# Nanobody designs against thermostable carboxypeptidase 1

The site on thermostable carboxypeptidase 1 from Gammaproteobacteria was a mostly helical surface, with small alanines and glycines set among glutamines, histidines and charged residues. A binder had to cover those small residues while accommodating the polar groups around them. The binder here was a nanobody (VHH) of 113 residues. All structures and outcomes came from a prediction model rather than from measurement, and real binding may differ.

Target sequence: MSNKSHYQQLTRTFQRLSRFSHLSAIASWDMFTMMPPGGSTARGEALAELNVLEHQLLTDPKVAQWIAAAGQEDLNDVEQANLREMARRHHQAALLPESLVEAKSLAGSRCEHAWRSQRPANDWQGFAQNLKEVVKYSREEAKLRAEAKGCSPYDALLDIFEPDMTSAQLDVLFADVKTWLPDLLNRAVSKQSHQPLIAPVGPFPTALQRELGLETMSQLGFDFNVGRLDISAHPFCGGVPEDVRITTRYDENELLSALFGVIHETGARPL

Starting nanobody: DVQLQASGGGSVQAGGSLRLSCVASQNLNGFYILGWYRQVPGSQRERVALIYAEATAYAGSVEGRFTISRDNAKNSIYLQMNNLKPEDSAVYYCRAYSNRDYWGQGTQVTVSS

Backbone model:
């Protein structure tokens, strides 16, 4: 038997989770950008199934057993750090029942789907109803996490705002929210003041931004034999290590946004 | 700040038993990993037993003889040590881990042949 056999089982499981998470991220991105309105219900149900599958894989009782057993294996410092992160992710997932994971995913999809028609129709009351359901499940999650940590729900909510837990999926979701939420708040919330629009400060031609991005990727050691840079409405990094798909969005008025996106996505591969 | 208070050590003849206790200053559910380690002077601290969720694991040298457990109502971690051997003599430390490690002050176990 390998001296690290349980650690290796964990590595395989987390590799599978990473692959499913990439598919989930692409399907979520498509829902915000390219998906026709008539596909929304089916997409929402498919994403809920994938989220539940990821939760089931991560919370399989064997994962806890492997984490405990790997803690007694002769791991180097990097492997020990990986094991601590695997334990953290497993613990966070195990706090939530599968039914809550499903309900929250479906509520989010319904809210997003309905908003596509509600926004042009100024149906703020309909949006508020769907948003209430999303908030309901988010509060239930916060309560479960607070109970597990022995802290108040307020302290648990502060912990939820940790940026690393909210990575690619939240970036995609909140990028869409940023396009409409300030206007909604100005109209619906009596305490909220106006949010100014940012005027362009100078054109930065997109062709030059692309060349800068490609050069930066090259200097960071990106291998264009196994990856490529494309334009998308919302930046993401997809694919597998042998077929890396990095996308970015150029804005002639924001030089650094596309560049930082490329740096972030290129840098996420190595440590 | 989390404090862990270890107790239950002592002297015992080979083949005897001891039960170590570790009381935490807060709820055990806030920790991912709970465990017991031991150290002989001049050596590195050795992993003895741990709990993660409902799963337990043991060093091969103590498996079948030692049992780790927890009592959440008492915020306590236990190590039941049976069939003790002279090579089990060490200072035993409890551990609780969440975002950082917390260690007990240690309790001495001495097994005479």
């Amino acid at each position: 038997m390998s001296n690290k056999s349980h650690y290796q089982q964990l590595t395989r499981t987390f590799q599978r989770l990473s692959r499913f998470s990439h598919l989930s991220a692409i399907a979520s991105w498509d829902m915000f950008t390219m998906m026709p309105p008539g596909g929304s219900t089916a997409r929402g149900e498919a994403l809920a199934e994938l989220n539940v599958l990821e939760h089931q894989l991560l919370t399989d009782p064997k994962v806890a057993q492997w984490i405990a057993a790997a803690g007694q294996e002769d791991l180097n410092d990097v492997e020990q750090a990986n094991l601590r992160e695997m334990a953290r992710r497993h613990h966070q997932a195990a706090l939530l029942p599968e039914s809550l994971v499903e309900a929250k995913s479906l509520a989010g999809s319904r809210c997003e789907h309905a908003w596509r028609s509600q926004r042009p129709a100024n149906d703020w009351q309909g949006f508020a109803q769907n948003l209430k359901e999303v908030v309901k499940y988010s509060r239930e999650e916060a309560k479960l996490r607070a109970e597990a940590k022995g802290c108040s729900p307020y302290d648990a909510l502060l912990d939820i705002f940790e940026p690393d837990m909210t990575s690619a999926q939240l970036d995609v979701l909140f990028a869409d929210v940023k396009t409409w939420l300030p206007d909604l708040l100005n109209r619906a919330v009596s305490k909220q003041s106006h949010q100014p629009l940012i005027a362009p400060v100078g054109p930065f031609p997109t062709a030059l931004q692309r060349e800068l991005g490609l050069e930066t990727m090259s200097q960071l050691g990106f291998d264009f034999n196994v990856g490529r840079l494309d334009i998308s409405a919302h930046p993401f990094c997809g694919g597998v290590p042998e077929d890396v798909r990095i996308t970015t969005r150029y804005d002639e008025n924001e030089l650094l946004s596309a560049l930082f996106g490329v740096i972030h996505e290129t840098g996420a591969r190595p440590l | 700040d989390v404090q862990l208070q270890a107790s239950g050590g002592g002297s015992v003849q080979a083949g005897g038993s001891l039960r170590l206790s570790c009381v935490a200053s807060q709820n055990l559910n806030g920790f991912y990993i709970l465990g017991w380690y031991r150290q002989v002077p001049g050596s590195q601290r050795e992993r003895v037993a741990l709990i993660y969720a409902e799963a337990t694991a043991y060093a091969g040298s103590v498996e079948g003889r030692f049992t780790i457990s927890r009592d959440n109502a008492k915020n306590s971690i236990y190590l039941q040590m049976n069939n003790l051997k002279p090579e089990d003599s060490a200072v035993y430390y409890c551990r609780a881990y969440s975002n950082r490690d917390y260690w007990g002050q240690g309790t001495q176990v001495t097994v005479s042949s």

Numbering runs sequentially along each chain, not by an antibody scheme. In the starting model, the nanobody's CDR2 lay along the target helix from Ala64 to Gln72, with Tyr52 reaching across to target Ala87, His90 and His91. Framework Arg47 hydrogen-bonded to the target backbone from Gly71 to Glu73. CDR1 met target Arg88, His91 and Ala148, and CDR3 Tyr97 rested against target Arg84. Every edit below was made to the nanobody, on the best design so far, called the incumbent.

Design 1. With Tyr52→Ile, Ala57→Gln and Ala59→Asn in place, all in CDR2, predicted binding was much weaker than for the incumbent. Tyr52 had contacted target Ala64, Ile67, Ala68, Ala87 and His90, hydrogen-bonding to His90 and to the backbone of Ala87 and His91. Ala57 had sat against target Ala68, and Ala59 had grazed Gln72. The variant could not be placed reliably. Isoleucine cannot make side-chain hydrogen bonds and glutamine needs more room than alanine, but no single edit could be blamed.

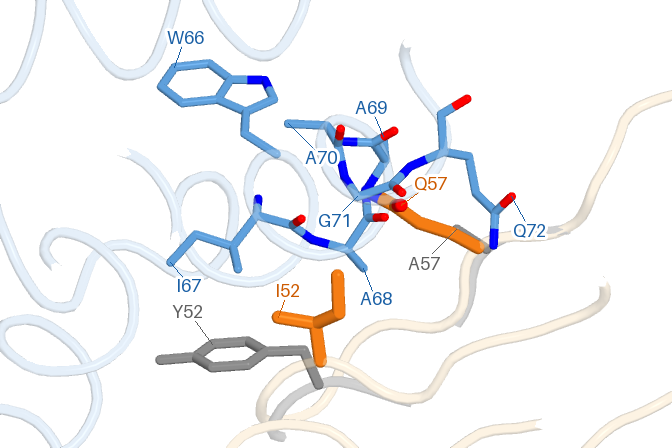
Tyr52→Ile and Ala57→Gln overlaid on the earlier pose beside target Trp66 to Gln72, with old side chains in gray, new ones in orange and target residues in blue. Only one of the repeated predictions is pictured each time, with dashes for its possible hydrogen bonds; the discussion ignores those that don't recur across predictions.

Design 2. Tyr52→His alone was a large predicted gain for binding. Histidine kept the contacts with target Ala64, Ile67, Ala87 and His90, including the hydrogen bond to His90, but gave up Ala68 and the backbone bonds. In CDR1, Tyr32 and Ile33 now reached target Ala87, and the backbone of Asn29 bonded to target His91. The smaller polar ring probably let CDR1 settle closer. His52 was carried forward.

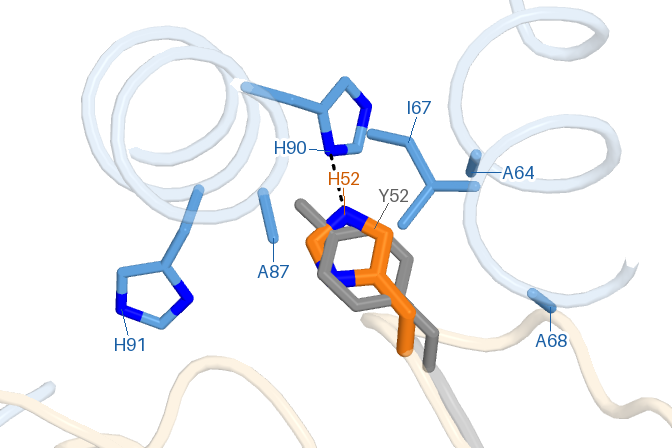
Tyr52→His with target Ala64, Ile67, Ala68, Ala87, His90 and His91.

Design 3. The variant with Ile33→Thr, Leu50→Arg and Tyr97→Leu showed a large loss in computed affinity. The edits spanned all three CDRs, removing Ile33 from target Ala87, Leu50 from Ala68, Gly71 and Gln72, and Tyr97 from Arg84. No dependable complex emerged. Polar groups on the small nonpolar residues could have been costly, as could the loss of a ring beside arginine, but these effects were not separated.

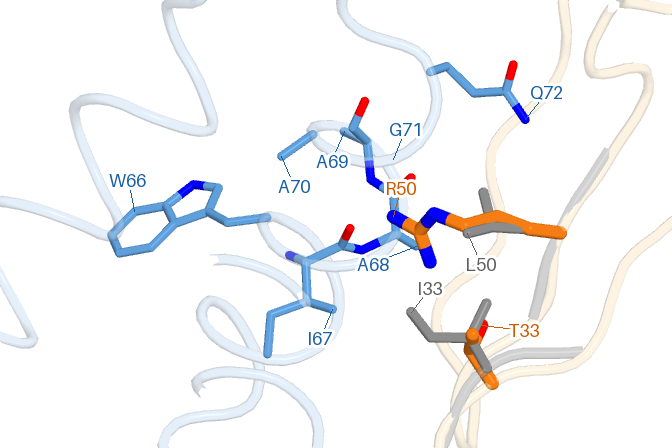
Leu50→Arg and Ile33→Thr overlaid on the earlier pose, with target Trp66 to Gln72.

Design 4. For Leu50→Trp in CDR2, modelled binding fell far below that of the incumbent. Tryptophan still covered target Ala68 and Gly71, but it lost Gln72 and reached Leu83 instead. The rigid indole may have been too bulky to lie along the helix as leucine had, and the new hydrophobic contact did not compensate.

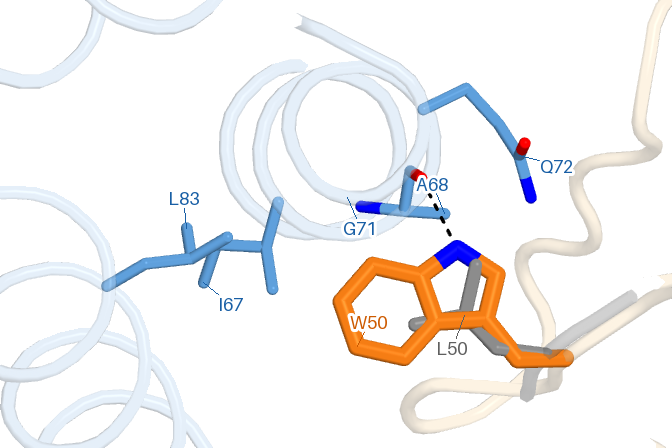
Leu50→Trp with target Ile67, Ala68, Gly71, Gln72 and Leu83.

Design 5. The expected effect of Asn27→Gln on affinity was negligible. This CDR1 asparagine had only brushed target Glu147, Ala148 and Gly150, and glutamine stayed in equally faint contact with Glu147 and Ala148. Lengthening an amide at the rim apparently changed little, and the incumbent kept Asn27.

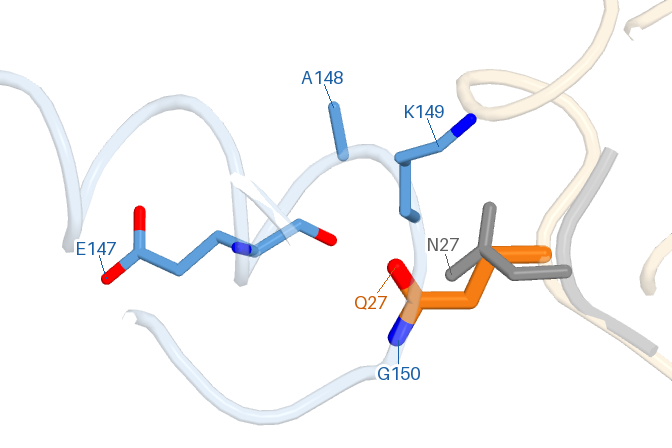
Asn27→Gln with target Glu147, Ala148, Lys149 and Gly150.

Design 6. With Asn29→Tyr in CDR1, predicted binding was about the same as for the incumbent. Both residues lay against target Ala148 and bonded to His91 through their own backbone. Such a bond needs no particular side chain, which may explain why so different a residue was tolerated. The edit was not kept.

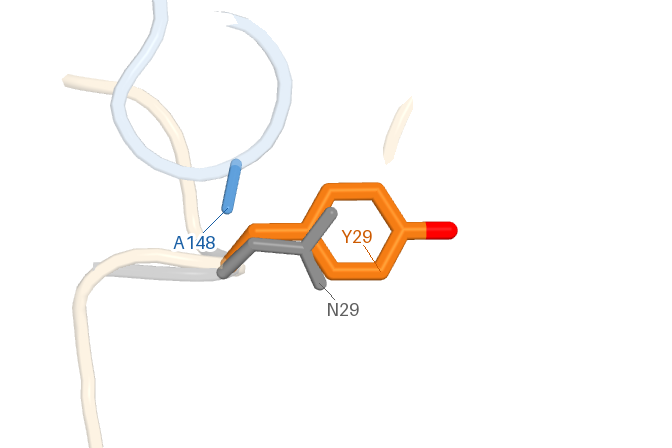
Asn29→Tyr with target Ala148.

Design 7. Tyr32→Phe in CDR1 was a large predicted loss for binding. Phenylalanine met the same target residues as tyrosine, namely Ala87, Arg88 and His91, so the contacts did not explain the result. The hydroxyl was the only chemical difference and may have suited these polar surroundings, although no hydrogen bond from it to the target was identified.

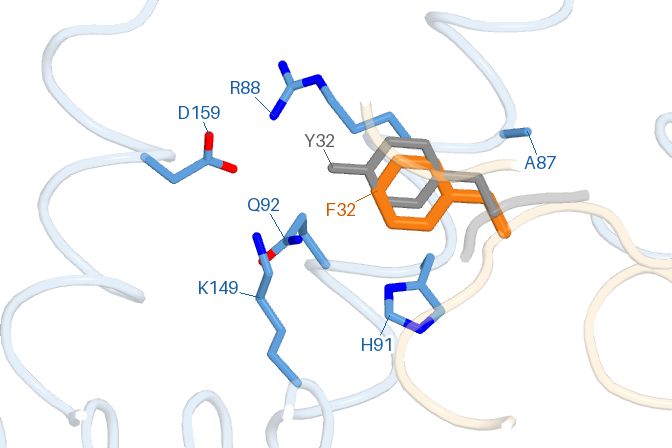
Tyr32→Phe with target Ala87, Arg88, His91, Gln92, Lys149 and Asp159.

Design 8. The Thr56→Asp variant suffered a large loss in computed affinity. This CDR2 threonine had made only glancing contact with target Ala68, yet with aspartate the model found no convincing placement. So light a contact hardly accounted for the loss. A carboxylate near a nonpolar patch, or a change in loop shape, might have been responsible.

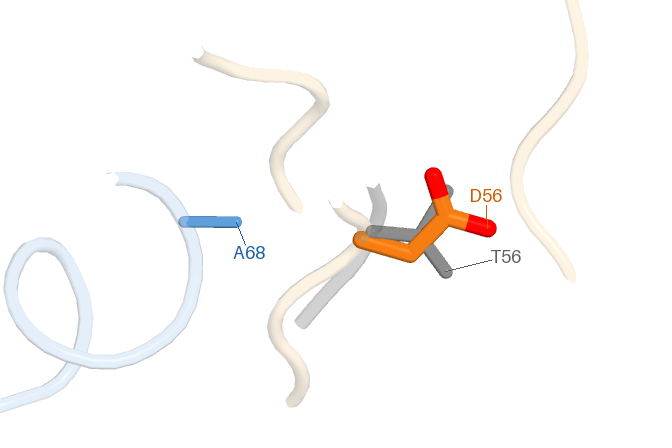
Thr56→Asp overlaid on the earlier pose, with target Ala68.

Design 9. For Gly30→Asp in CDR1, the modelled result was a large loss relative to the incumbent. Glycine had skimmed target Ala148 and Lys149. Aspartate could in principle have paired with the lysine, but the variant gave no reliable complex. One possibility was that the charge shed water without finding a well-placed partner.

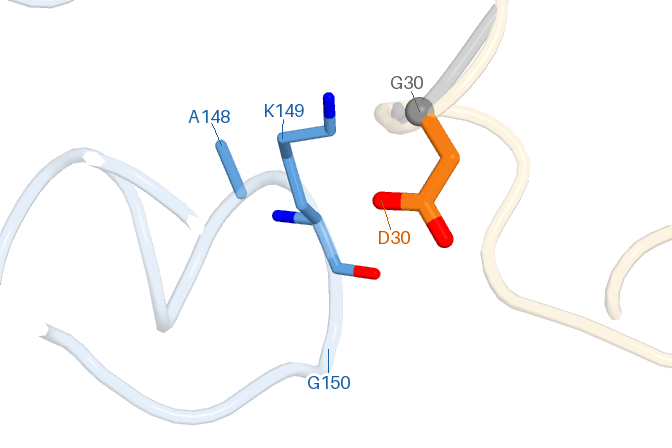
Gly30→Asp overlaid on the earlier pose, with target Ala148, Lys149 and Gly150.

Design 10. The expected joint effect of Asn29→Val, Leu50→Glu and Tyr97→His on affinity was strongly detrimental. Asn29 had met target His91 and Ala148, Leu50 had covered Ala68, Gly71 and Gln72, and Tyr97 had lain against Arg84. The model could not settle on a binding mode. Glutamate was chemically a poor match for an alanine and glycine surface, but the other edits could also have contributed.

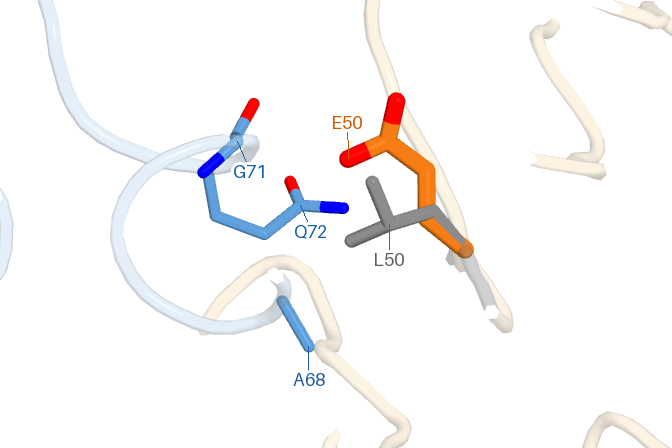
Leu50→Glu overlaid on the earlier pose, with target Ala68, Gly71 and Gln72.

Design 11. With Ala57→Met in CDR2, predicted binding was much weaker than for the incumbent. The alanine had fitted against target Ala68, whereas the methionine variant had no trustworthy placement. Methionine is also nonpolar, so size was the likelier problem. This agreed with the glutamine in design 1, although that edit had not been tested alone.

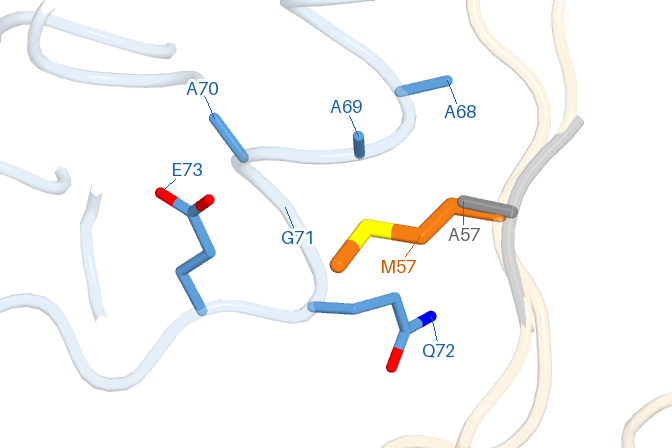
Ala57→Met overlaid on the earlier pose, with target Ala68 to Glu73.

Design 12. Tyr58→Asn in CDR2 was a predicted gain for binding. Both side chains made only marginal contact with target Gln72, but the backbone of neighbouring Ala57 now hydrogen-bonded to that glutamine. The benefit seemed indirect, with the smaller residue perhaps letting CDR2 shift toward the helix. Asn58 joined His52 in the incumbent.

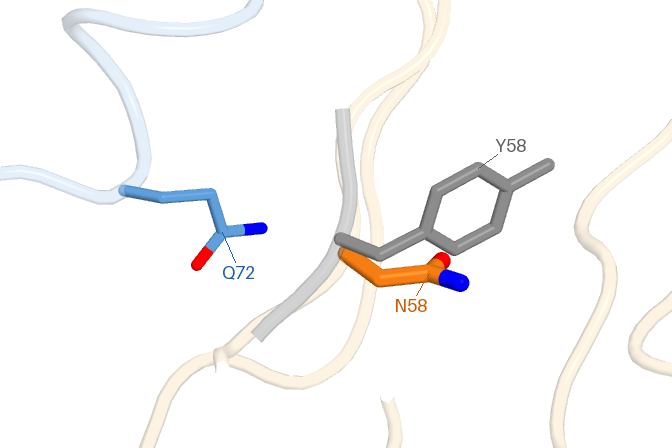
Tyr58→Asn with target Gln72.

Design 13. The Ala53→Glu variant showed a loss in computed affinity. This CDR2 alanine had been in faint contact with target Ala64 and His90. Glutamate pressed against His90 and hydrogen-bonded to His91, so the added contacts did not account for the loss. Partly burying the carboxylate may have cost more than the bond returned, or it may have disturbed the nanobody's own bond to His91 from CDR1.

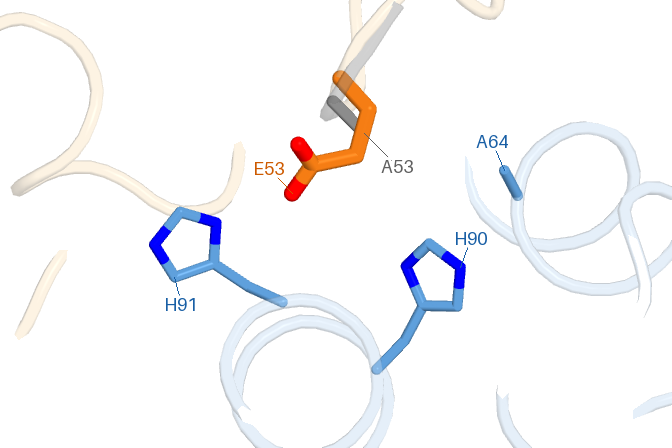
Ala53→Glu with target Ala64, His90 and His91.

Design 14. For Asn29→Gly and Gly30→Asn in CDR1, together with Ser98→Gly in CDR3, the modelled result was a gain over the incumbent. Gly29 gave up target Ala148 but kept the backbone bond to His91. Asn30 lay against target Lys149 and hydrogen-bonded to its backbone. Position 98 had no consistent target contact before or after, and Leu50 lost its contact with target Ala68. Unlike the aspartate of design 9, asparagine is neutral and can donate a side-chain hydrogen bond, which may have helped, though no edit was isolated. All three were kept.

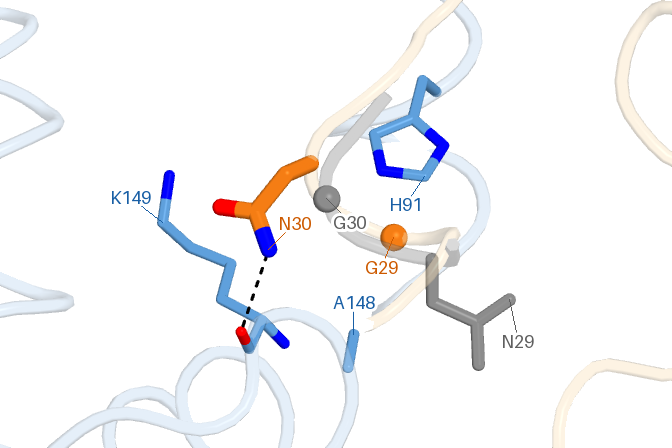
Asn29→Gly and Gly30→Asn with target His91, Ala148 and Lys149.

Design 14 was the best overall, carrying Asn29→Gly, Gly30→Asn, Tyr52→His, Tyr58→Asn and Ser98→Gly. Its predicted binding was far stronger than that of the starting nanobody, and its interface was modelled with confidence.

Final nanobody: DVQLQASGGGSVQAGGSLRLSCVASQNLGNFYILGWYRQVPGSQRERVALIHAEATANAGSVEGRFTISRDNAKNSIYLQMNNLKPEDSAVYYCRAYGNRDYWGQGTQVTVSS

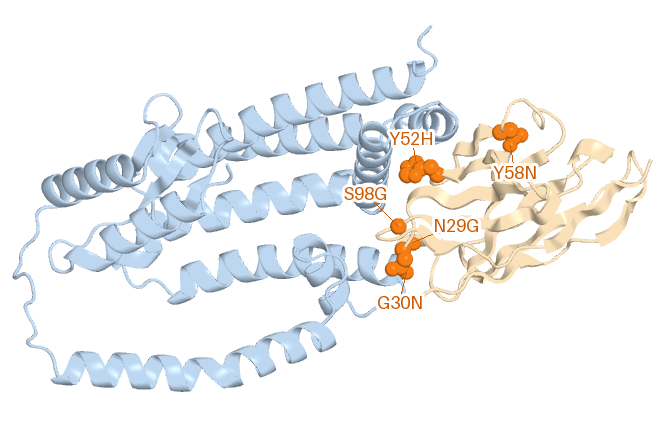
The whole final complex, with the target in pale blue, the nanobody in pale orange and the side chains that differ from the start as orange spheres.

At the centre of the site, the predictions favored a compact polar ring at nanobody position 52, with histidine bridging target Ala64, Ile67, Ala87 and His90. They preferred tyrosine to phenylalanine at 32, against target Ala87, Arg88 and His91. Along the target helix from Ala64 to Gln72 they favored modest side chains: leucine at 50, alanine at 57 and asparagine over tyrosine at 58. Arg47 bonded to the target backbone there, Ile33 covered target Ala87, and Tyr97 bonded to target Arg84, though none of these three was varied alone.

Position 29 tolerated very different side chains while its backbone held target His91. Neutral amides suited the rim in the final model, where Asn27 and Asn30 bonded to the backbone of target Glu147 and Lys149, respectively. The predictions disfavored added bulk at 50 and 57 and acidic side chains at 30, 53 and 56, even where the edit brought a new contact.